# Editing an antibody against a human SH3 domain

The target is the SH3 domain of human peripheral-type benzodiazepine receptor-associated protein 1.

Target sequence: LPVRIFVALFDYDPVSMSPNPDAGEEELPFREGQILKVFGDKDADGFYQGEGGGRTGYIPCNMVAEVAV

Starting antibody Fv, with heavy and light chains each numbered sequentially: VH: QVQLQQSGPRLVRPSQTLSLTCAISGDSVSNTSVAWSWIRQSPSRGLEWLGRTYFRIVLVNDYAVSVKSRITVNPDTSRNQFTLQLNSVTPEDTALYYCARERRYSDSSPHYAFDYWGQGTLVTVSS VL: QSALTQPASVSGSPGQSITISCTGTSSDVRRFAGVNWYQQHPDKAPKVLLYEVSKRASGVSSRFSGSKSGNTASLTISGLQAEDQADYHCSSSSYSPPLVFGGGTKLTVL

In silico complex, binder last:
């Protein structure tokens, strides 16, 4: 899958912020300004799959923006 | 107190570009805690979010799939306003157009609501 | 285009309680977490009533309350008053697209 570079627009703590019951296990936490690697396109629910801080997980599209190179 | 004042033409011919402006008082278009949106309303489709612009780390633009090939929303920090341009309009673009501010109610919440709205501009697309 | 279904109209008498439903097309909680409700009187812009399912916007009467069960959010207006006659819109802060509105509900006070 092509790797795309994104930046976190907000702090995101899935445990405290996500309505999803499995958020702590599936969603990637991140800090505002953190650079994230995103793999492919977002899914039908609006989540990317990606990596940051040595972890992989789902990234909600409304918390990040792709960086123009 | 935040106020949003809309301006722009009310009649646009098919195939032309619809352009509207939303002037902001009581807040800044560059406020990194909010986003600035355009929404339209018609009897057949109800309320329809079109797109938004906001500043957070970088300038962000999000557009509804239904219009993203034709829409541009731009901030203007020097005039403290933001604009809508919708290209290649057809009579199906006839609607009451609103600008609105989207606010997060805390920095730890990913959820927004439209807390301030402009007065609305009825735009008719007709020959 | 709306992924959120609302009844087209509801009615009630002064003093009664009424409930307006807003049902999503997906059971995924990620799509239905940020449900908002807006009131719109004729010839006026919408005004936010509730955000995040049940939280009242500033100045909104406690007669307006909200809840969610599964993929259905509800707006309840208790002690119905003549001035409550308006259109009511739900929205969800979906992740893709970022925002969707319901089709709207006309409330008539009889």
């Amino acid at each position: 899958l092509p790797v795309r570079i994104f930046v976190a627009l907000f702090d995101y703590d899935p445990v405290s912020m996500s309505p999803n019951p499995d958020a702590g296990e599936e969603e990637l936490p991140f800090r505002e300004g953190q650079i994230l690697k995103v793999f492919g396109d977002k899914d039908a629910d609006g989540f990317y799959q990606g990596e940051g801080g040595g972890r992989t997980g789902y990234i909600p599209c409304n918390m990040v923006a792709e960086v123009a190179v | 107190q935040v106020q949003l004042q809309q301006s722009g033409p009310r009649l646009v011919r098919p195939s032309q570009t619809l352009s509207l402006t939303c002037a902001i008082s009581g807040d800044s278009v560059s406020n990194t805690s909010v986003a600035w949106s355009w929404i339209r309303q018609s009897p057949s489709r109800g309320l329809e979010w079109l797109g938004r612009t906001y500043f957070r780390i970088v300038l962000v633009n999000d557009y509804a799939v239904s219009v993203k090939s034709r829409i541009t929303v731009n901030p203007d920090t020097s005039r403290n306003q933001f604009t809508l341009q919708l290209n290649s309009v057809t009579p199906e673009d006839t609607a009451l157009y609103y600008c609105a501010r989207e606010r997060r109610y805390s920095d730890s919440s990913p959820h927004y609501a439209f807390d301030y709205w402009g007065q609305g501009t009825l735009v008719t697309v007709s020959s | 285009q709306s992924a959120l279904t609302q009844p087209a109209s509801v009615s009630g008498s002064p003093g009664q309680s009424i409930t307006i439903s807003c049902t999503g097309t997906s059971s995924d909680v990620r799509r239905f977490a940020g449900v908002n409700w807006y009131q719109q009187h004729p010839d006026k812009a919408p005004k936010v009533l509730l955000y995040e399912v049940s939280k009242r916007a500033s100045g909104v009467s406690s007669r307006f309350s909200g809840s969610k069960s599964g993929n259905t959010a509800s707006l309840t207006i208790s002690g119905l008053q003549a001035e409550d006659q308006a259109d009511y819109h739900c929205s969800s802060s979906s992740y893709s697209p970022p925002l969707v509105f319901g089709g709207g509900t006309k409330l008539t006070v009889l």

All structures and binding outcomes here are computed predictions, and none has been checked by experiment.

## Round 1

Q: Could heavy V58F and P110D, with light R30W and S96L, give the binder a tighter predicted hold on the target?

A: No, the predicted hold is far looser. In the starting design, heavy P110 rests on target M63, while light R30 forms a salt bridge with target D45 and lies against N20 and F47. The edited binder cannot be placed reliably, so its contacts are unknown. Putting a charge beside methionine or removing the salt bridge may contribute. The starting design remains the reference, the best design so far and the basis for the next edits.

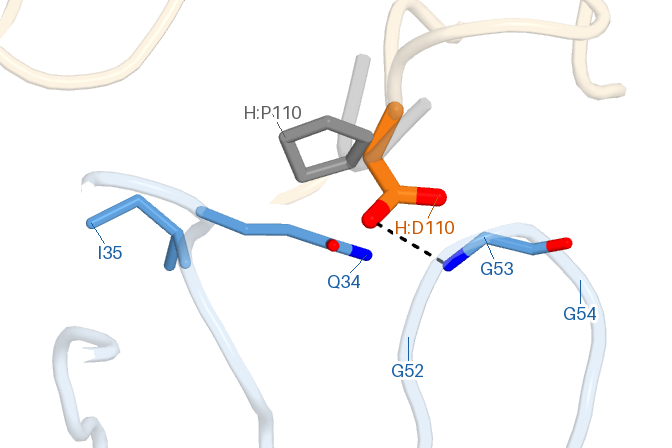
Heavy P110D near target Q34, I35 and G52 to G54, with the old binder laid onto the new pose, the old side chain gray, the new one orange and target residues blue. Here and below, any dashes link polar atoms that lie close in one sampled model; the text counts only contacts that most of the models share.

## Round 2

Q: True or false: heavy V58I, with light F32Y and S96V, weakens predicted binding.

A: False; predicted binding barely shifts. Heavy I58 settles against target V7 and V67, and light V96 against target D45 and G46, where the old side chains only graze the surface. Light position 32 makes no lasting contact either way. Meanwhile, light Y95 loses target G46, P60 and N62, which may cancel the gains. The edits are not kept.

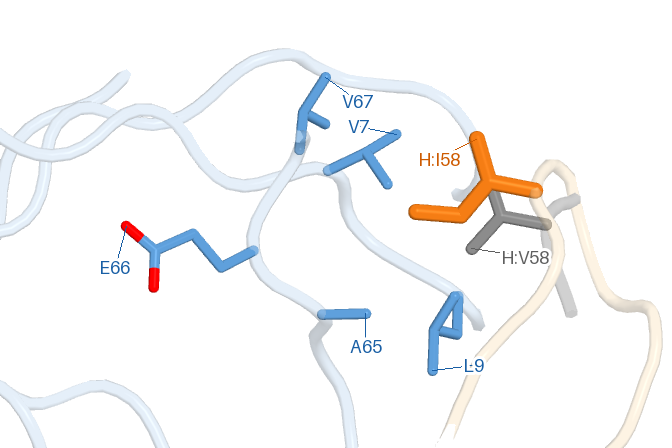
Heavy V58I beside target V7, L9, A65, E66 and V67.

## Round 3

Q: What consequence do light R30I, R31S and Y95Q have for predicted binding?

A: Predicted binding becomes weaker. Uncharged light I30 cannot keep the salt bridge to target D45 and only brushes P19. Light Q95 still meets target G46, F47 and P60, but no longer N62. The binder also shifts, separating heavy Y54 from target L9 and heavy R104 from target F10. Losing a charge pair and an aromatic ring together plausibly explains the decline, and the reference stands.

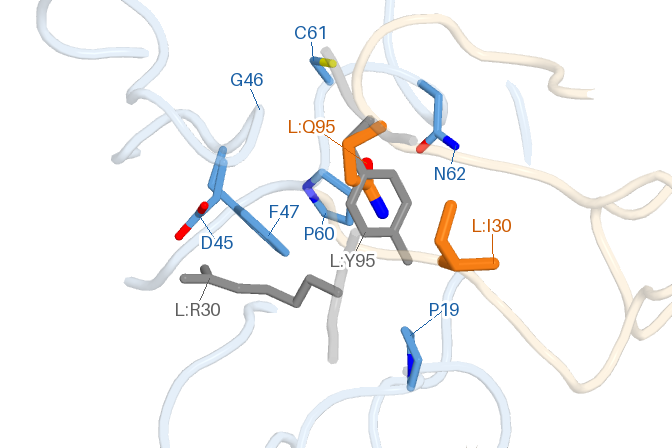
Light Y95Q and R30I with target P19, D45, F47, P60 and N62.

## Round 4

Q: Could heavy R104S and S108L, with light D28Y and S96Q, tighten the modelled hold?

A: No, the modelled hold loosens. In the reference, heavy R104 lies against target F10, while the other edited residues only skim the target. Serine is probably too short to cover that ring, but no dependable pose emerges to confirm this. The edits are dropped.

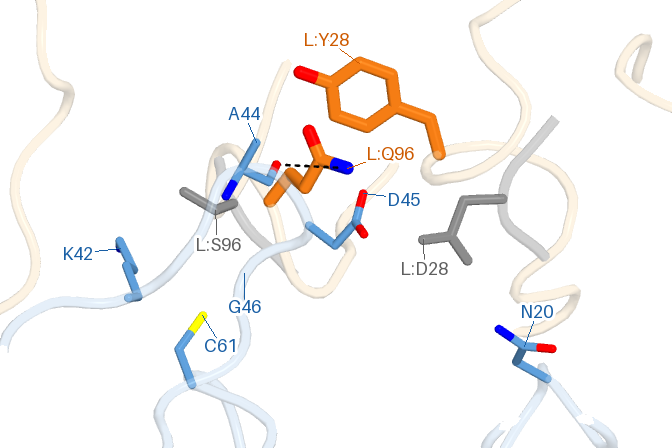
Light S96Q and D28Y with target N20, K42, D45, G46 and C61.

## Round 5

Q: True or false: heavy R56K, with light F32Y, S96V and P97I, makes the antibody a weaker predicted binder.

A: False, it becomes a stronger predicted binder, and all four edits enter the reference. Heavy K56 does what arginine does there: it hydrogen-bonds to the backbone of target L9, lies against L9 and F10, and forms a salt bridge with E32. Light Y32 has no stable contact.

The pose shifts, with light V96 now covering target G46, F47 and P60, and light Y95 reaching target Y12. The backbones of light S94 and I97 both gain hydrogen bonds to target N62. Replacing proline frees a backbone NH and allows new loop shapes, which may enable this arrangement. Light F32Y and S96V also appear in round 2 without a net gain, making light P97I an appealing explanation, though it is never tested alone.

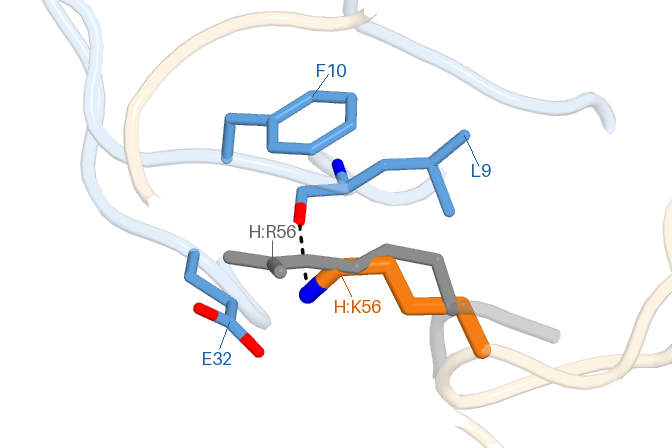
Heavy R56K beside target L9, F10 and E32.

## Round 6

Q: What do heavy K56Y and D107M, with light S94T and Y95N, do to computed binding?

A: Computed binding becomes far weaker, and the reference stays. Tyrosine cannot replace the charge that heavy K56 offers target E32. Asparagine likewise lacks the broad ring that light Y95 sets among target Y12, M17, P19, P60 and M63. Either loss could matter, but the new pose is too uncertain to read.

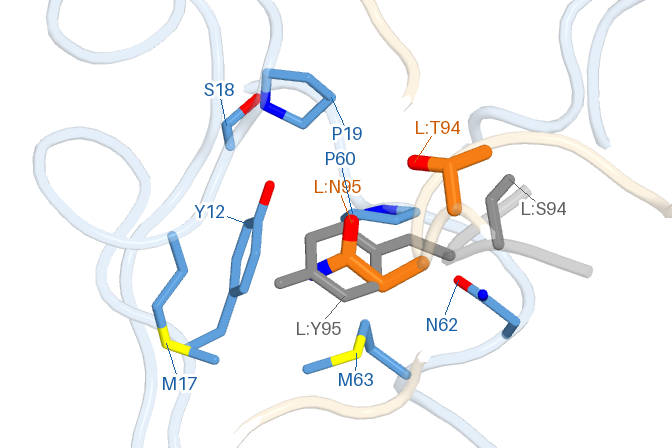
Light Y95N and S94T with target Y12, M17, P19, P60, N62 and M63.

## Round 7

Q: Could heavy T32S, V58I and F114L give a tighter predicted hold?

A: Yes, the predicted hold is tighter, and this design becomes the reference. Heavy V58 rests only on target V7, whereas the larger isoleucine spans V7, A65 and V67. Heavy positions 32 and 114 have no lasting target contact before or after.

Fuller coverage of this nonpolar patch seems to outweigh losing the contact of heavy I57 with target E32 and the hydrogen bond from light Y95 to target M17. However, heavy V58I brings no net gain in round 2, so any benefit may depend on the pose or the accompanying edits.

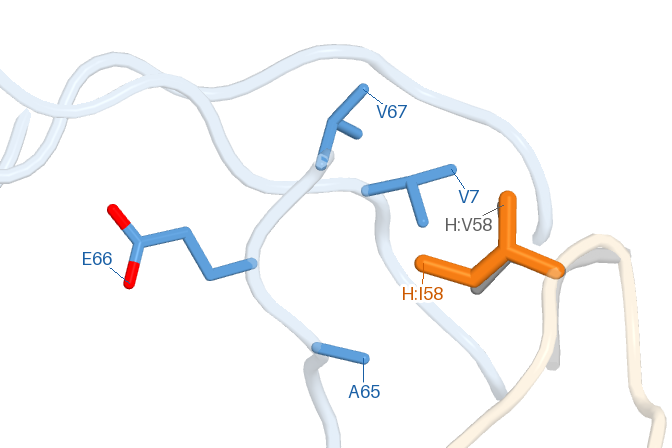
Heavy V58I beside target V7, A65, E66 and V67.

## Round 8

Q: True or false: light R30L, Y95M, V96N and P98Q weaken modelled binding.

A: True, modelled binding weakens. Light M95 meets only target F47, giving up the tyrosine's seat among Y12, M17, P60 and M63 and its backbone hydrogen bond with N62. Light N96 trades packing against target G46, F47 and P60 for a hydrogen bond to K42. Heavy I58 also slips off target A65 and V67. The new polar contacts apparently do not repay the lost packing, and the reference is unchanged.

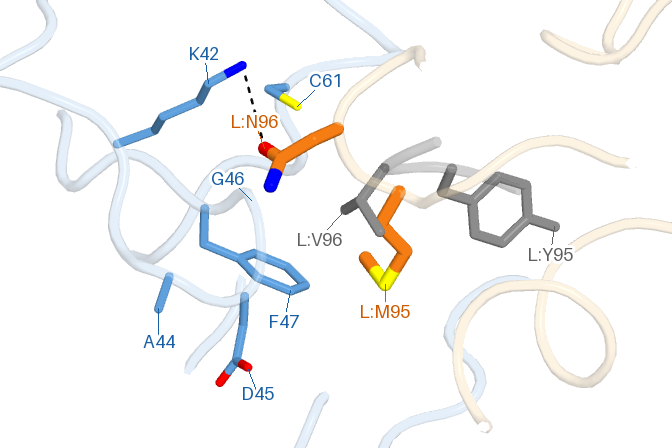
Light Y95M and V96N with target K42, D45, G46 and F47, with the old binder laid onto the new pose.

## Round 9

Q: What consequence do heavy I58T and R104M, with light P98L, have for expected binding?

A: Binding is expected to be far weaker, so the edits are discarded. Threonine puts a hydroxyl where heavy I58 covers target V7, A65 and V67, probably a poor match for that oily patch. Heavy R104, which leans on target F10, and light P98, which grazes target N62, change too. Without a trustworthy pose, the cause remains open.

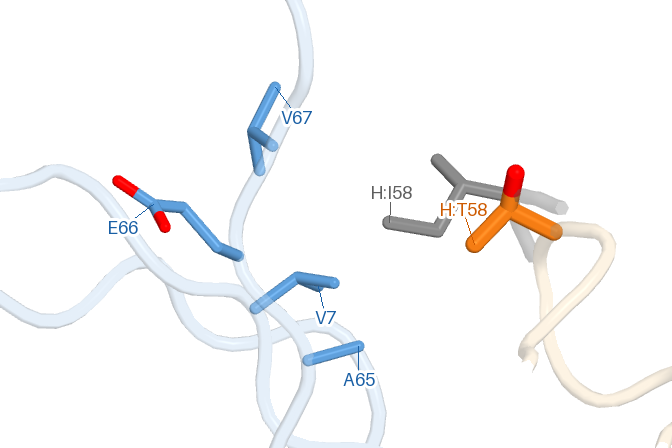
Heavy I58T beside target V7, A65, E66 and V67.

## Round 10

Q: Could heavy P110T and Y112M, with light R30Y, tighten the computed hold?

A: No, the computed hold is far looser, although the edited sites look well engaged. Light Y30 hydrogen-bonds to target N20 and E27, where arginine makes only glancing contact. Heavy M112 meets target F10, and heavy T110 keeps target M63 while exchanging F10 for Y12 and M17.

Elsewhere, heavy K56 loses its hydrogen bond to the backbone of target L9, and heavy I58 leaves target A65 and V67. This suggests that new contacts can cost more than they bring when established ones are disturbed. The reference stands.

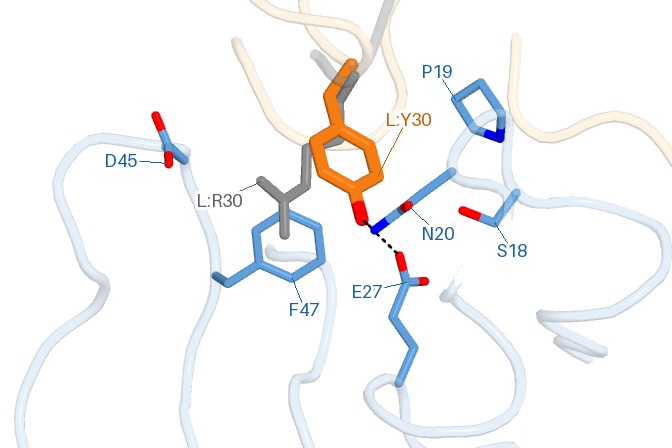
Light R30Y with target P19, N20, E27, D45 and F47.

## Round 11

Q: True or false: light V29K, Y32R, S54N and I97M make a weaker predicted binder.

A: True, predicted binding is far weaker, and nothing is carried forward. Among the edited residues, only light I97 steadily engages the target, and its backbone hydrogen bond to target N62 disappears with methionine. Light Y95 also loses target M63, heavy P110 loses target F10, and heavy I58 loses target V67. Methionine has the same backbone groups as isoleucine, so altered loop shape is a possible cause, perhaps involving the other edits.

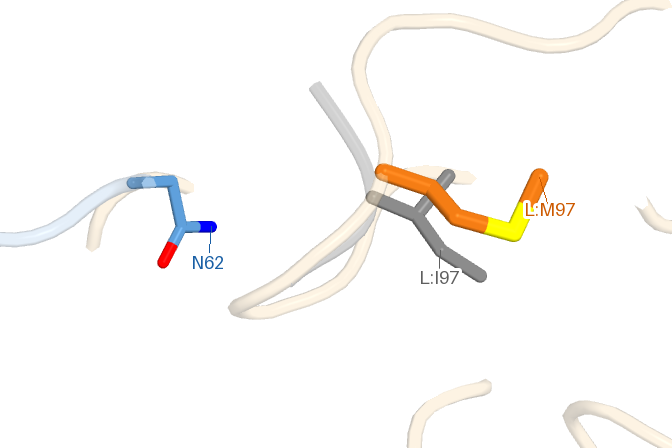
Light I97M with target N62.

## Round 12

Q: How do heavy I57L and S108R, with light R31G and S94D, affect modelled binding?

A: Modelled binding probably becomes weaker. Heavy I57 sits against target V7, whereas leucine only brushes that area, and light G31 gives up the contact with target P19. Light D94 keeps the backbone hydrogen bond to target N62, and heavy R108 adds a salt bridge with target D11. That bridge may not offset the looser packing, which includes heavy I58 leaving target V67. The reference is retained.

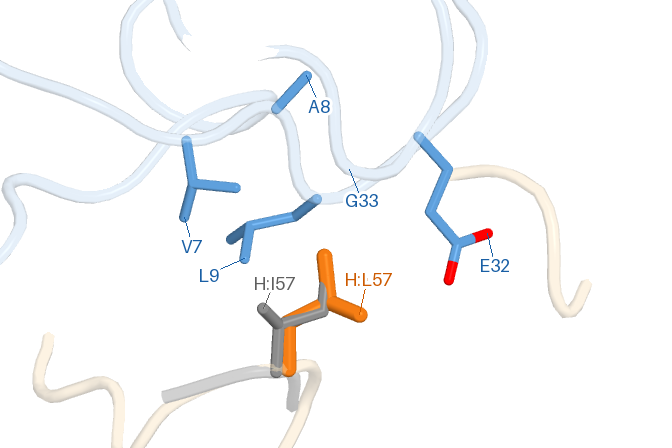
Heavy I57L beside target V7, A8, L9, E32 and G33.

## Round 13

Q: Could heavy K56H, with light V29N, Y95W and P98Y, give a tighter predicted hold?

A: No, the predicted hold is far looser. Heavy H56 keeps the hydrogen bond to target L9 but loses F10 and the E32 salt bridge, as suits a shorter, mostly neutral side chain. Light W95 and Y98 both touch target N62, yet the backbone hydrogen bonds to it from light positions 94 and 95 vanish. Light V96 also leaves target F47 and P60, so the larger rings may be displacing the loop. The edits are set aside.

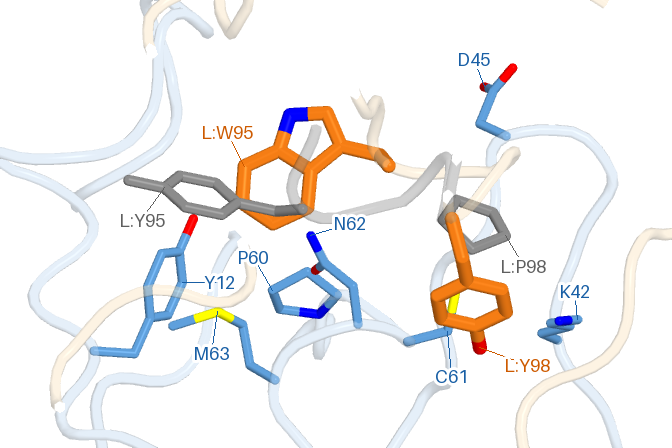
Light Y95W and P98Y with target Y12, P60, C61, N62 and M63.

## Round 14

Q: True or false: heavy N31S, V34N and A113Y, with light V53T, weaken computed binding.

A: False, computed binding becomes slightly stronger, and all four edits join the reference. None of these positions has a persistent target contact before or after, so the contacts do not explain the small gain.

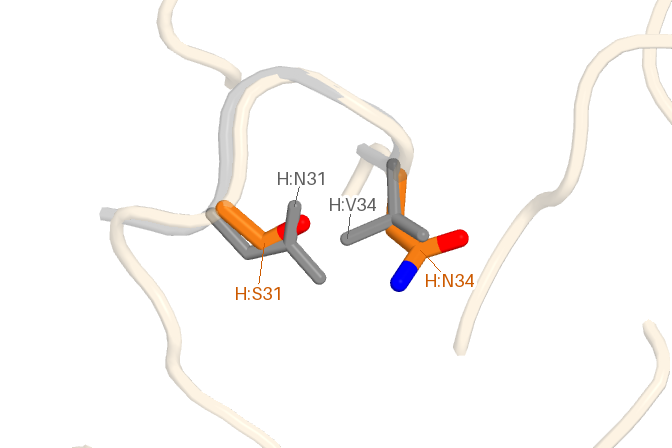
Heavy N31S and V34N, with no target residue near enough to be drawn.

## The resulting design

The round 14 design is the best overall, with a confidently modelled interface and far better predicted binding than the start. It carries heavy N31S, T32S, V34N, R56K, V58I, A113Y and F114L, and light F32Y, V53T, S96V and P97I.

Final sequence: VH: QVQLQQSGPRLVRPSQTLSLTCAISGDSVSSSSNAWSWIRQSPSRGLEWLGRTYFKIILVNDYAVSVKSRITVNPDTSRNQFTLQLNSVTPEDTALYYCARERRYSDSSPHYYLDYWGQGTLVTVSS VL: QSALTQPASVSGSPGQSITISCTGTSSDVRRYAGVNWYQQHPDKAPKVLLYETSKRASGVSSRFSGSKSGNTASLTISGLQAEDQADYHCSSSSYVIPLVFGGGTKLTVL

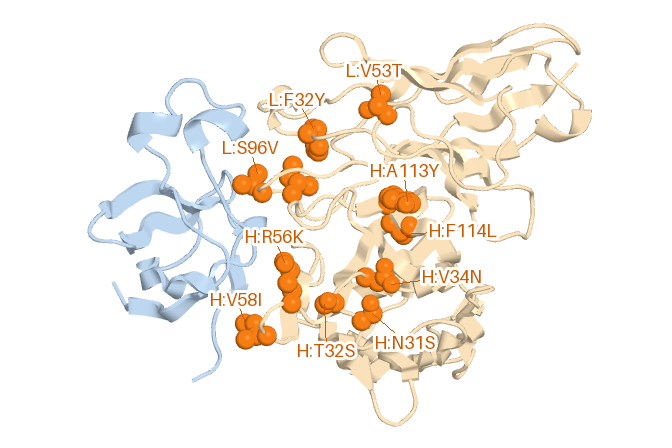
The whole final complex, with the target pale blue, the binder pale orange and side chains that differ from the start as orange spheres.

## What this target wants from a binder

Because the edits come in groups, preferences at single positions are inferences. In the heavy chain's second binding loop, CDR-H2, the predictions favor a long, positive side chain at position 56 that can lie along target L9 and F10 and pair with E32. Beside it, they favor branched nonpolar residues, heavy I57, I58 and V60, over target V7, L9, A65 and V67. In CDR-H3, heavy R104 and P110 cover target F10, with the proline also reaching N62 and M63.

In CDR-L3, the predictions favor tyrosine at light 95, nestled among target Y12, M17, P19, P60 and M63, and a compact nonpolar residue at light 96 against target G46, F47, P60 and C61. Loop shape appears important too, since the backbones of light S94, Y95 and I97 all hydrogen-bond to target N62.

The predictions disfavor designs that remove the charge at heavy 56, put polar residues at heavy 58 or light 96, or replace light Y95, heavy R104 or heavy P110. They also argue against adding salt bridges or large rings at the expense of this packing and these backbone hydrogen bonds.